# A helical minibinder against an archaeal MJ1316 domain

A protein surface that mixes arginines with tyrosine and proline rings poses a double problem. Its charges are costly to remove from water, while its rings reward close packing, and a partner must accommodate both at once. Such a site was addressed here on the MJ1316 RNA cyclic group end recognition domain-containing protein from Euryarchaeota.

The target sequence was: MRKSRALILRMYHDPGYRFADVGICYINRGAPGDLSCIGGDRILRLDRYYIEIASEKGTTPIPYHRVIRICYRGEVVWERGNPGKSGSCSP

The starting binder, a chain of 90 residues, was: GDEEERELAEEFLEAASEGDRNAERYFRAILRNDPEDALELVLFLLNEGRIDRDILRILRRFLRENEPEFEASPAAGEYRKLIRLLRRIQ

Co-folded model of the target and the binder:
């Protein structure tokens, strides 16, 4: 299982986390900087293979391989390919 | 790069080992998110010699059954390339 999916699932199920305070940044071609970030309140469902998020046209699937950064309450808690915190929780 | 493409391919193959529907659901999500990723995934599997009878069945069925959705979308170009690519596999 991808580390990103495992962490998001832990944040979803662990009562020590408030899921609305989770942030997810993912590669989104065409967005400014090819990056989009969303809060946990925009996540509709955690599928086995992708995150389903609310969008203007209904729902959008974000495969877990597109997730590059996970945040909690504005702090980077995981980042793909970088063991240290180097990114932001906004685009 | 090549590491991301390999990881994506391994995840797709794992989904397929768990059932055709799982692989189809995953491939659909990849194609909707980024059609170039879907094309690169199939090309990677082909180059690695990892499109067996089961994978080919899954991909061909998927493309046949979902044609109306993707031919009317920004993914149409890559979708047509996938159809052509999979027709020629024996």
């Amino acid at each position: 299982m991808r580390k990103s999916r495992a962490l998001i699932l832990r944040m979803y199920h662990d009562p020590g986390y408030r899921f609305a305070d989770v942030g997810i940044c993912y590669i989104n071609r065409g967005a400014p900087g090819d990056l989009s970030c969303i809060g946990g309140d925009r996540i509709l469902r955690l599928d086995r293979y992708y995150i389903e998020i609310a969008s203007e046209k209904g729902t959008t699937p974000i495969p877990y391989h597109r997730v590059i950064r996970i945040c909690y309450r504005g702090e980077v808690v995981w980042e793909r390919g970088n063991p240290g915190k180097s990114g932001s929780c906004s685009p | 790069g090549d590491e991301e493409e390999r990881e994506l391919a391994e995840e797709f193959l794992e989904a397929a080992s768990e059932g055709d529907r799982n692989a189809e659901r995953y491939f659909r999500a990849i194609l909707r998110n980024d059609p170039e990723d879907a094309l690169e995934l199939v090309l990677f599997l082909l180059n690695e010699g990892r499109i067996d009878r089961d994978i080919l069945r899954i991909l061909r069925r998927f493309l046949r059954e979902n044609e109306p959705e993707f031919e009317a979308s920004p993914a149409a170009g890559e979708y047509r390339k996938l159809i052509r690519l999979l027709r020629r596999i024996q």

All structures and outcomes below were computed, and none was tested by experiment. Every mutation was made in the binder, and each variant was compared with the parent sequence, meaning the best design up to that point.

## The second and third helices

The starting binder could not be placed reliably on the target, so its residues had no assignable partners. The first variant combined A29→V in helix 2 with D37→E in helix 3. The pair appeared to impair predicted binding and was dropped. The variant had no dependable placement either, leaving no structural explanation.

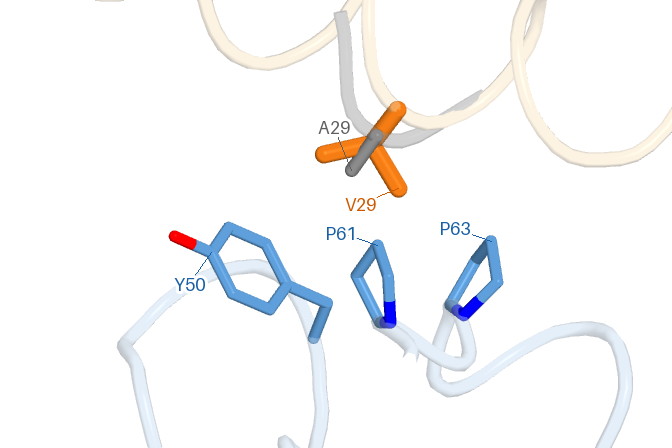
A29→V near target Y50, P61 and P63, with the old side chain gray, the new one orange and target residues blue. Throughout, dashed lines are the polar contacts of just the one model drawn; the discussion ignores those that don't recur across predictions.

N22→D put a negative charge on helix 2, where the asparagine likewise had no defined partner. When modeled, it appeared to weaken binding and was set aside. The position of the binder remained uncertain.

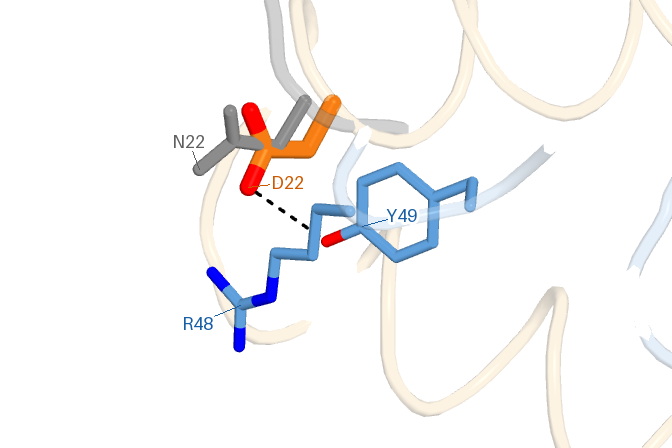
N22→D near target R48 and Y49.

Y26→M exchanged an aromatic ring in helix 2, again without known contacts, for a flexible chain. So edited, the binder was predicted to bind more strongly, and it became the parent sequence. A credible complex now emerged, with M26 resting against target Y49. Methionine may have adapted to that ring where a bulkier, stiffer tyrosine could not.

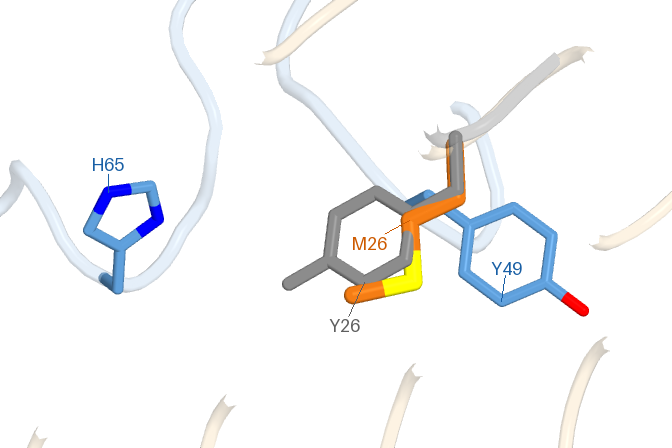
Y26→M with target Y49 and H65.

## Polar and charged positions

N33→A was next combined with D37→E. Binder N33 had hydrogen-bonded to the backbone of target P61 and lain against P63, while binder D37 had formed a hydrogen bond to target H65 and a salt bridge to R66. The prediction was for essentially unchanged binding, and the parent sequence stood. A33 kept the P63 contact but lost the hydrogen bond; E37 preserved both polar interactions and also packed against H65. Either both mutations were tolerated or their effects offset each other.

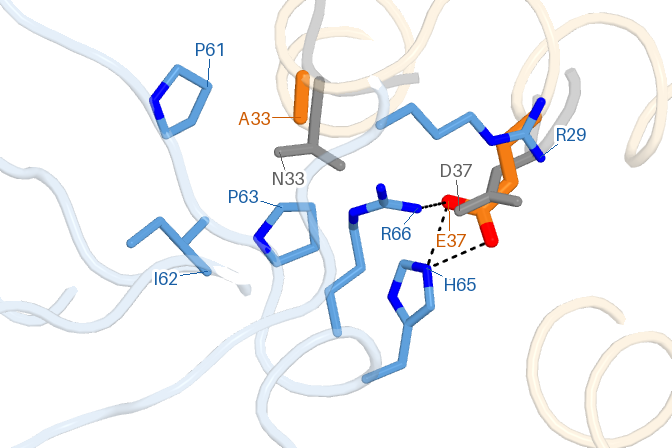
N33→A and D37→E among target R29, P61, P63, H65 and R66.

E4→Y and E11→R altered two acids in helix 1. E4 had formed salt bridges with target R2 and R80, and E11 with R2. In the model this variant looked like a far worse binder than the parent sequence, and it was discarded. It no longer had a reliable position on the target. Removing one negative charge and reversing another probably spoiled the match to these arginines, although the two effects could not be separated.

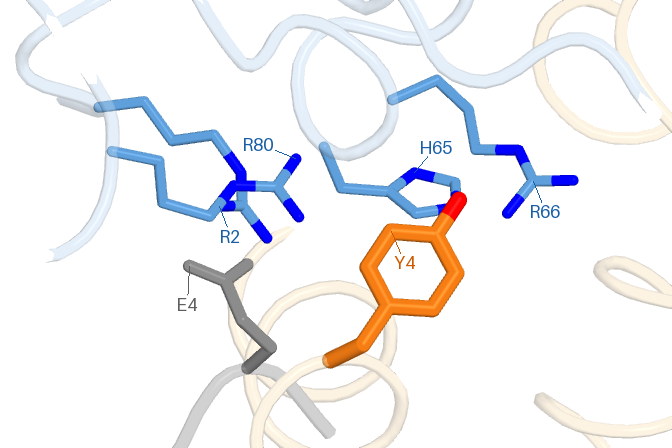
E4→Y near target R2 and R80, with the variant laid onto the earlier design's pose.

D37→Q replaced the acid that engaged target H65 and R66 with a neutral amide. With this mutation, predicted binding weakened sharply, and D37 was retained. No trustworthy complex was obtained. Glutamine resembles glutamate in length and can form hydrogen bonds, but it cannot form a salt bridge, which suggested that the charge mattered here.

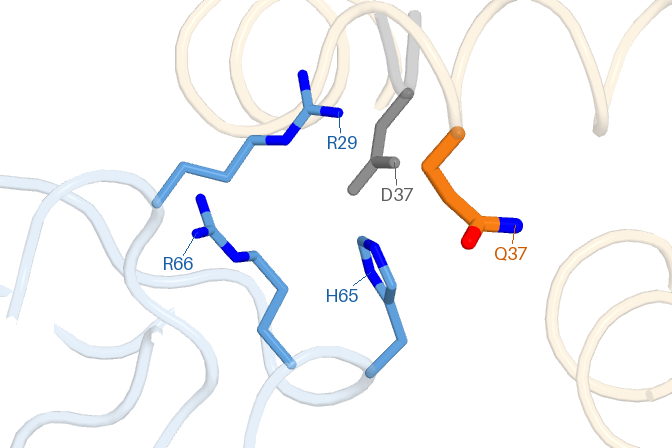
D37→Q with target R29, H65 and R66.

E18→V and R32→L removed two charges of opposite sign. E18, in helix 1, had paired with target R48; R32, in helix 2, had hydrogen-bonded to the backbone of target T59 and leaned on P61. Together the mutations appeared to improve modeled binding, and both were carried forward. V18 only grazed R48, L32 kept the P61 contact, and binder N22 gained a hydrogen bond to target Y49. Leucine plausibly suited the proline ring without bringing positive charge to an arginine-rich site, but neither mutation could be credited alone.

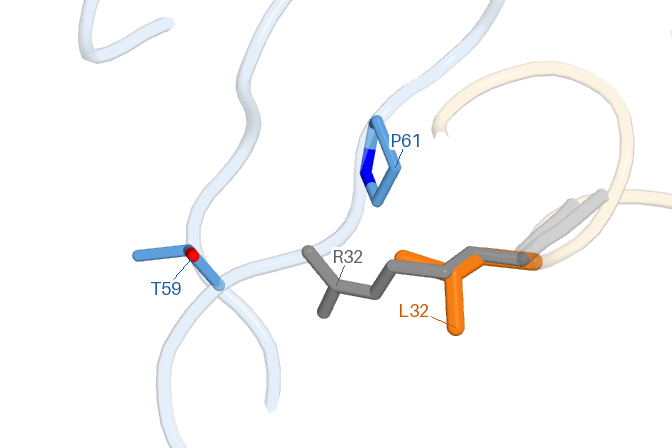
R32→L beside target T59 and P61.

N22→D then returned, accompanied by E36→Q in helix 3. N22 now lay against target Y49 and hydrogen-bonded to it, and E36 formed a salt bridge with target R29. The modeled pair appeared to enhance binding and entered the parent sequence. D22 kept both interactions with Y49, whereas Q36 made only slight contact with R29. A carboxylate is a good acceptor for a tyrosine hydroxyl, which may have helped once the binder was seated. Because N22→D alone had been unfavorable earlier, the gain could have depended on the altered background or on Q36.

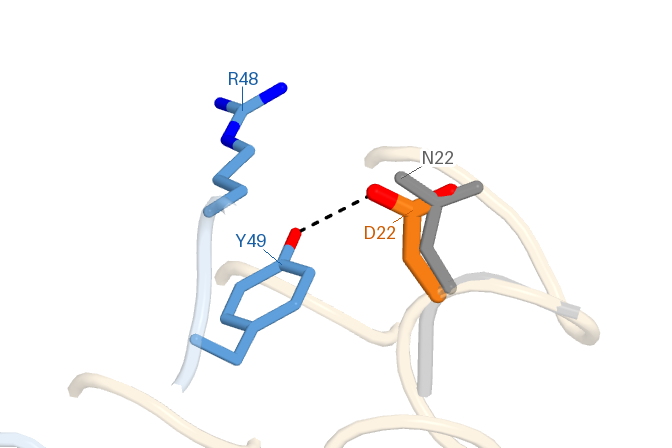
N22→D beside target R48 and Y49.

## The face opposite the tyrosines and prolines

A15→F and A29→Y placed aromatic rings where binder A15 had touched target Y49 and binder A29 had touched target Y50 and P61. A binder so changed was expected to bind much less strongly, and both alanines were kept. The variant could not be docked with any certainty. At least one ring was probably too large for a space that a methyl group had filled.

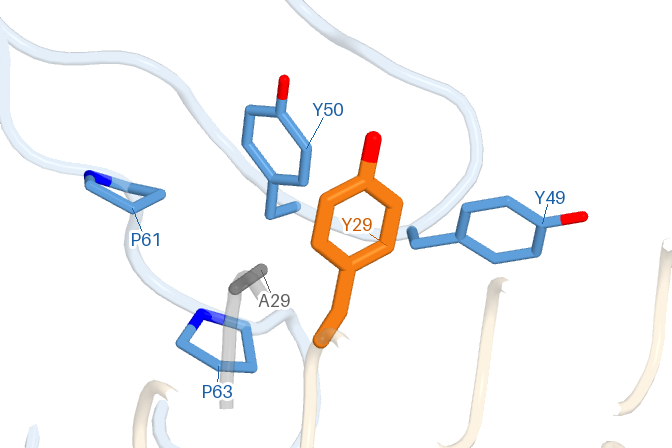
A29→Y among target Y49, Y50, P61 and P63.

D22→I substituted a branched hydrocarbon for the acid that hydrogen-bonded to target Y49 and packed against it. The prediction was a large reduction in binding, so D22 stayed. I22 still touched Y49 but could not form the hydrogen bond, and the surrounding contacts shifted. Binder E11 reached Y49, and E14 engaged both R48 and Y49, but binder R25 lost target D47 and Y49, and N33 lost its bond to the P61 backbone. The small polar residue seemed to have helped hold helix 2 in register.

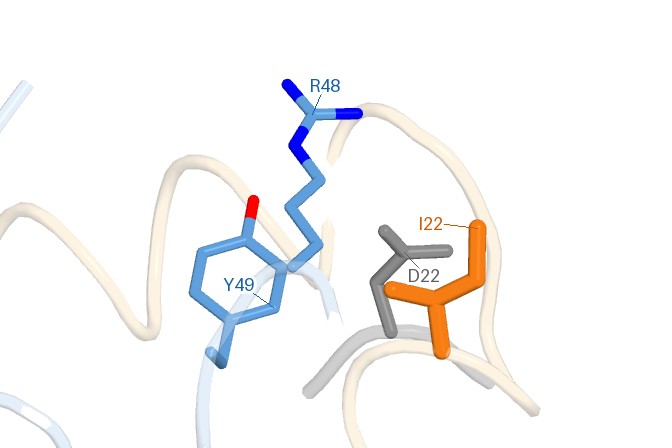
D22→I beside target R48 and Y49.

D22→Y was tried with I30→V, which shortened a helix 2 side chain lying on target P63; D22 still had Y49 as its partner. This variant looked far weaker than the parent sequence in the prediction and was rejected. Its placement became unreliable. Crowding and loss of charge at position 22, or poorer packing at position 30, could have been responsible.

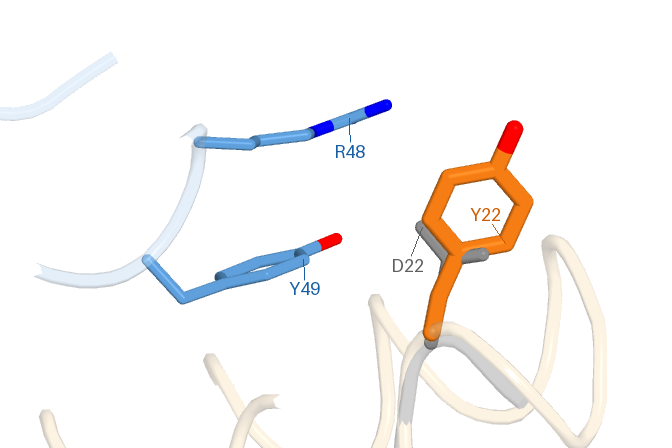
D22→Y near target R48 and Y49.

A29→V was revisited with E40→W. Binder A29 sat against target Y50 and P61, while E40, in helix 3, only brushed target R29. With these mutations, computed binding fell steeply, and neither was kept. V29 reached P63 as well as Y50 and P61, and W40 found no lasting partner. Binder I30 gained contact with target H65 and the N33 backbone bonded to R66, but L32 left P61 and D37 lost its salt bridge to R66. Valine may have nudged the helix out of place, though an effect of tryptophan could not be excluded.

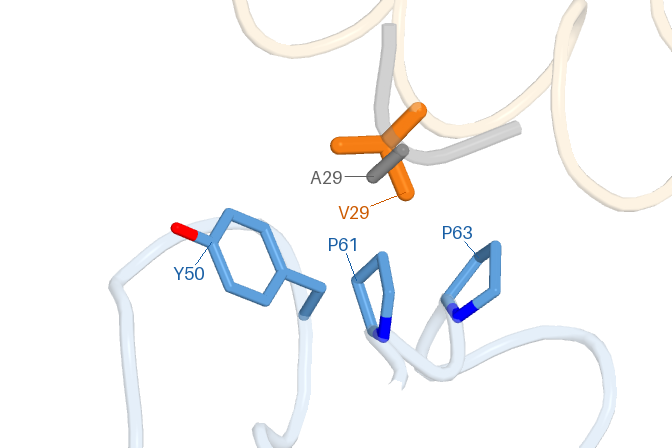
A29→V among target Y50, P61 and P63.

## The rim and center of the interface

S17→R in helix 1 and L45→M in helix 3 changed residues that had no persistent contact with the target. The pair appeared to improve predicted binding and was adopted. Neither new side chain engaged the target steadily, so the contacts did not explain the gain.

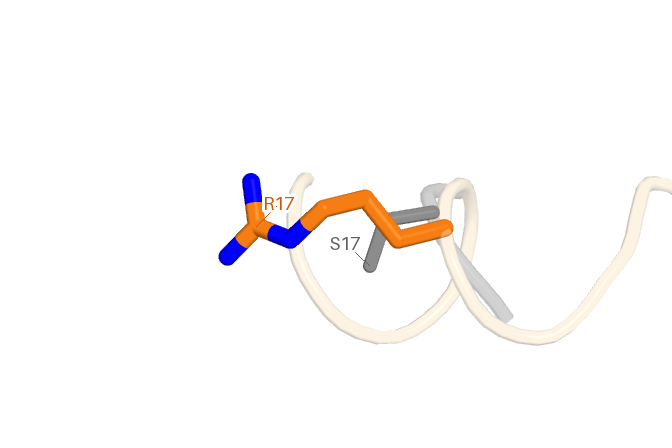
S17→R, with no target residue close enough to be drawn.

V18→T was combined with A29→L. V18 had skimmed target R48 and Y49, and A29 had remained against Y50 and P61. When modeled, the combination appeared to impair binding severely and was abandoned. No dependable complex remained. Every enlargement of binder position 29 had now accompanied a loss, suggesting a tight space, although each had come with a second mutation.

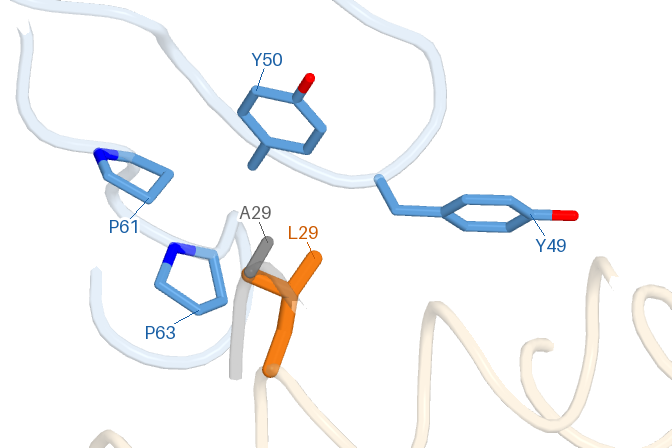
A29→L among target Y49, Y50, P61 and P63.

L32→D put an acid in place of the leucine resting on target P61. This binder was predicted to bind far less strongly, and leucine was retained. D32 still touched P61, and binder D37 gained a salt bridge to target R29, but binder D34 no longer packed against R66. A short carboxylate probably made a poor cover for the nonpolar proline ring, despite the positive charges elsewhere on the site.

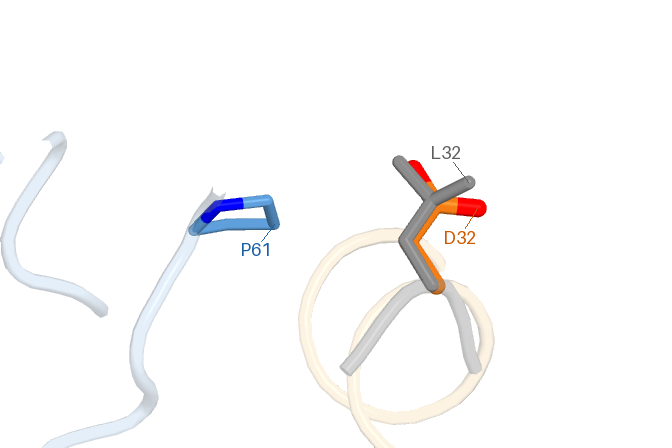
L32→D beside target P61.

D37→Y introduced an aromatic ring at the acid bonded to target H65 and R66. The predicted result was reduced binding, and the parent sequence was unchanged. Y37 made only glancing contact with those residues. As with glutamine, loss of the carboxylate was the likely cause.

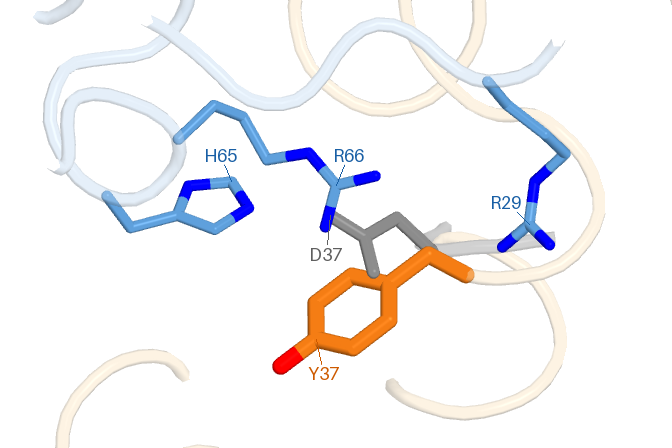
D37→Y with target R29, H65 and R66.

V18→A trimmed the side chain that lightly touched target R48 and Y49. In the model, the variant looked like a better binder than the parent sequence, and it was accepted. A18 made the same marginal contacts, which therefore offered no explanation. Alanine favors helices more than valine does and may have steadied helix 1.

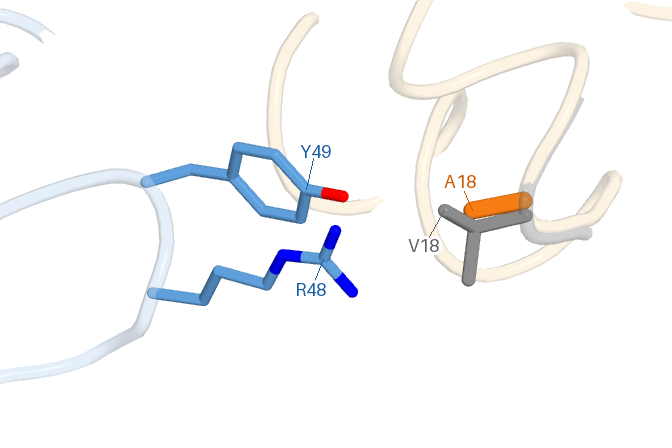
V18→A near target R48 and Y49.

## What the site asks of a binder

The best design carried S17→R, V18→A, N22→D, Y26→M, R32→L, E36→Q and L45→M. It was predicted to bind far better than the starting design, through a confidently modeled interface.

Its sequence was: GDEEERELAEEFLEAARAGDRDAERMFRAILLNDPQDALELVLFMLNEGRIDRDILRILRRFLRENEPEFEASPAAGEYRKLIRLLRRIQ

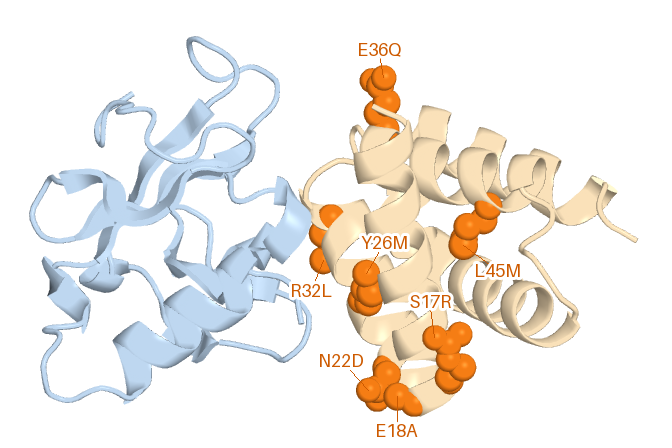
The final complex, with the target pale blue, the binder pale orange and side chains that differ from the start shown as orange spheres.

The predictions favored a closely fitted nonpolar center on helix 2. Binder M26 lay against target Y49, joined by A15 from helix 1; A29 fitted against Y50 and P61, I30 against P63 and H65, and L32 against P61. Flexible methionine was preferred to tyrosine at position 26, and leucine to aspartate at 32.

Around this center, the favored design set acids against the target's arginines. Binder E4 paired with target R80, E7 and E11 with R2, and D34 with R29 and R66. Binder D22 bonded to target R48 and Y49, and D37 to H65 and R66, while binder R25 met target D47. At position 37 the charge seemed more important than the exact length.

The predictions argued against neutralizing position 37, placing hydrophobic bulk at 22 or an acid at 32. Less certainly, since the mutations came in pairs, they disfavored enlarging the alanines at 15 and 29 or replacing the acids at 4 and 11. Salt bridges at 18 and 36 could be given up, and small, helix-forming alanine was favored over valine at 18.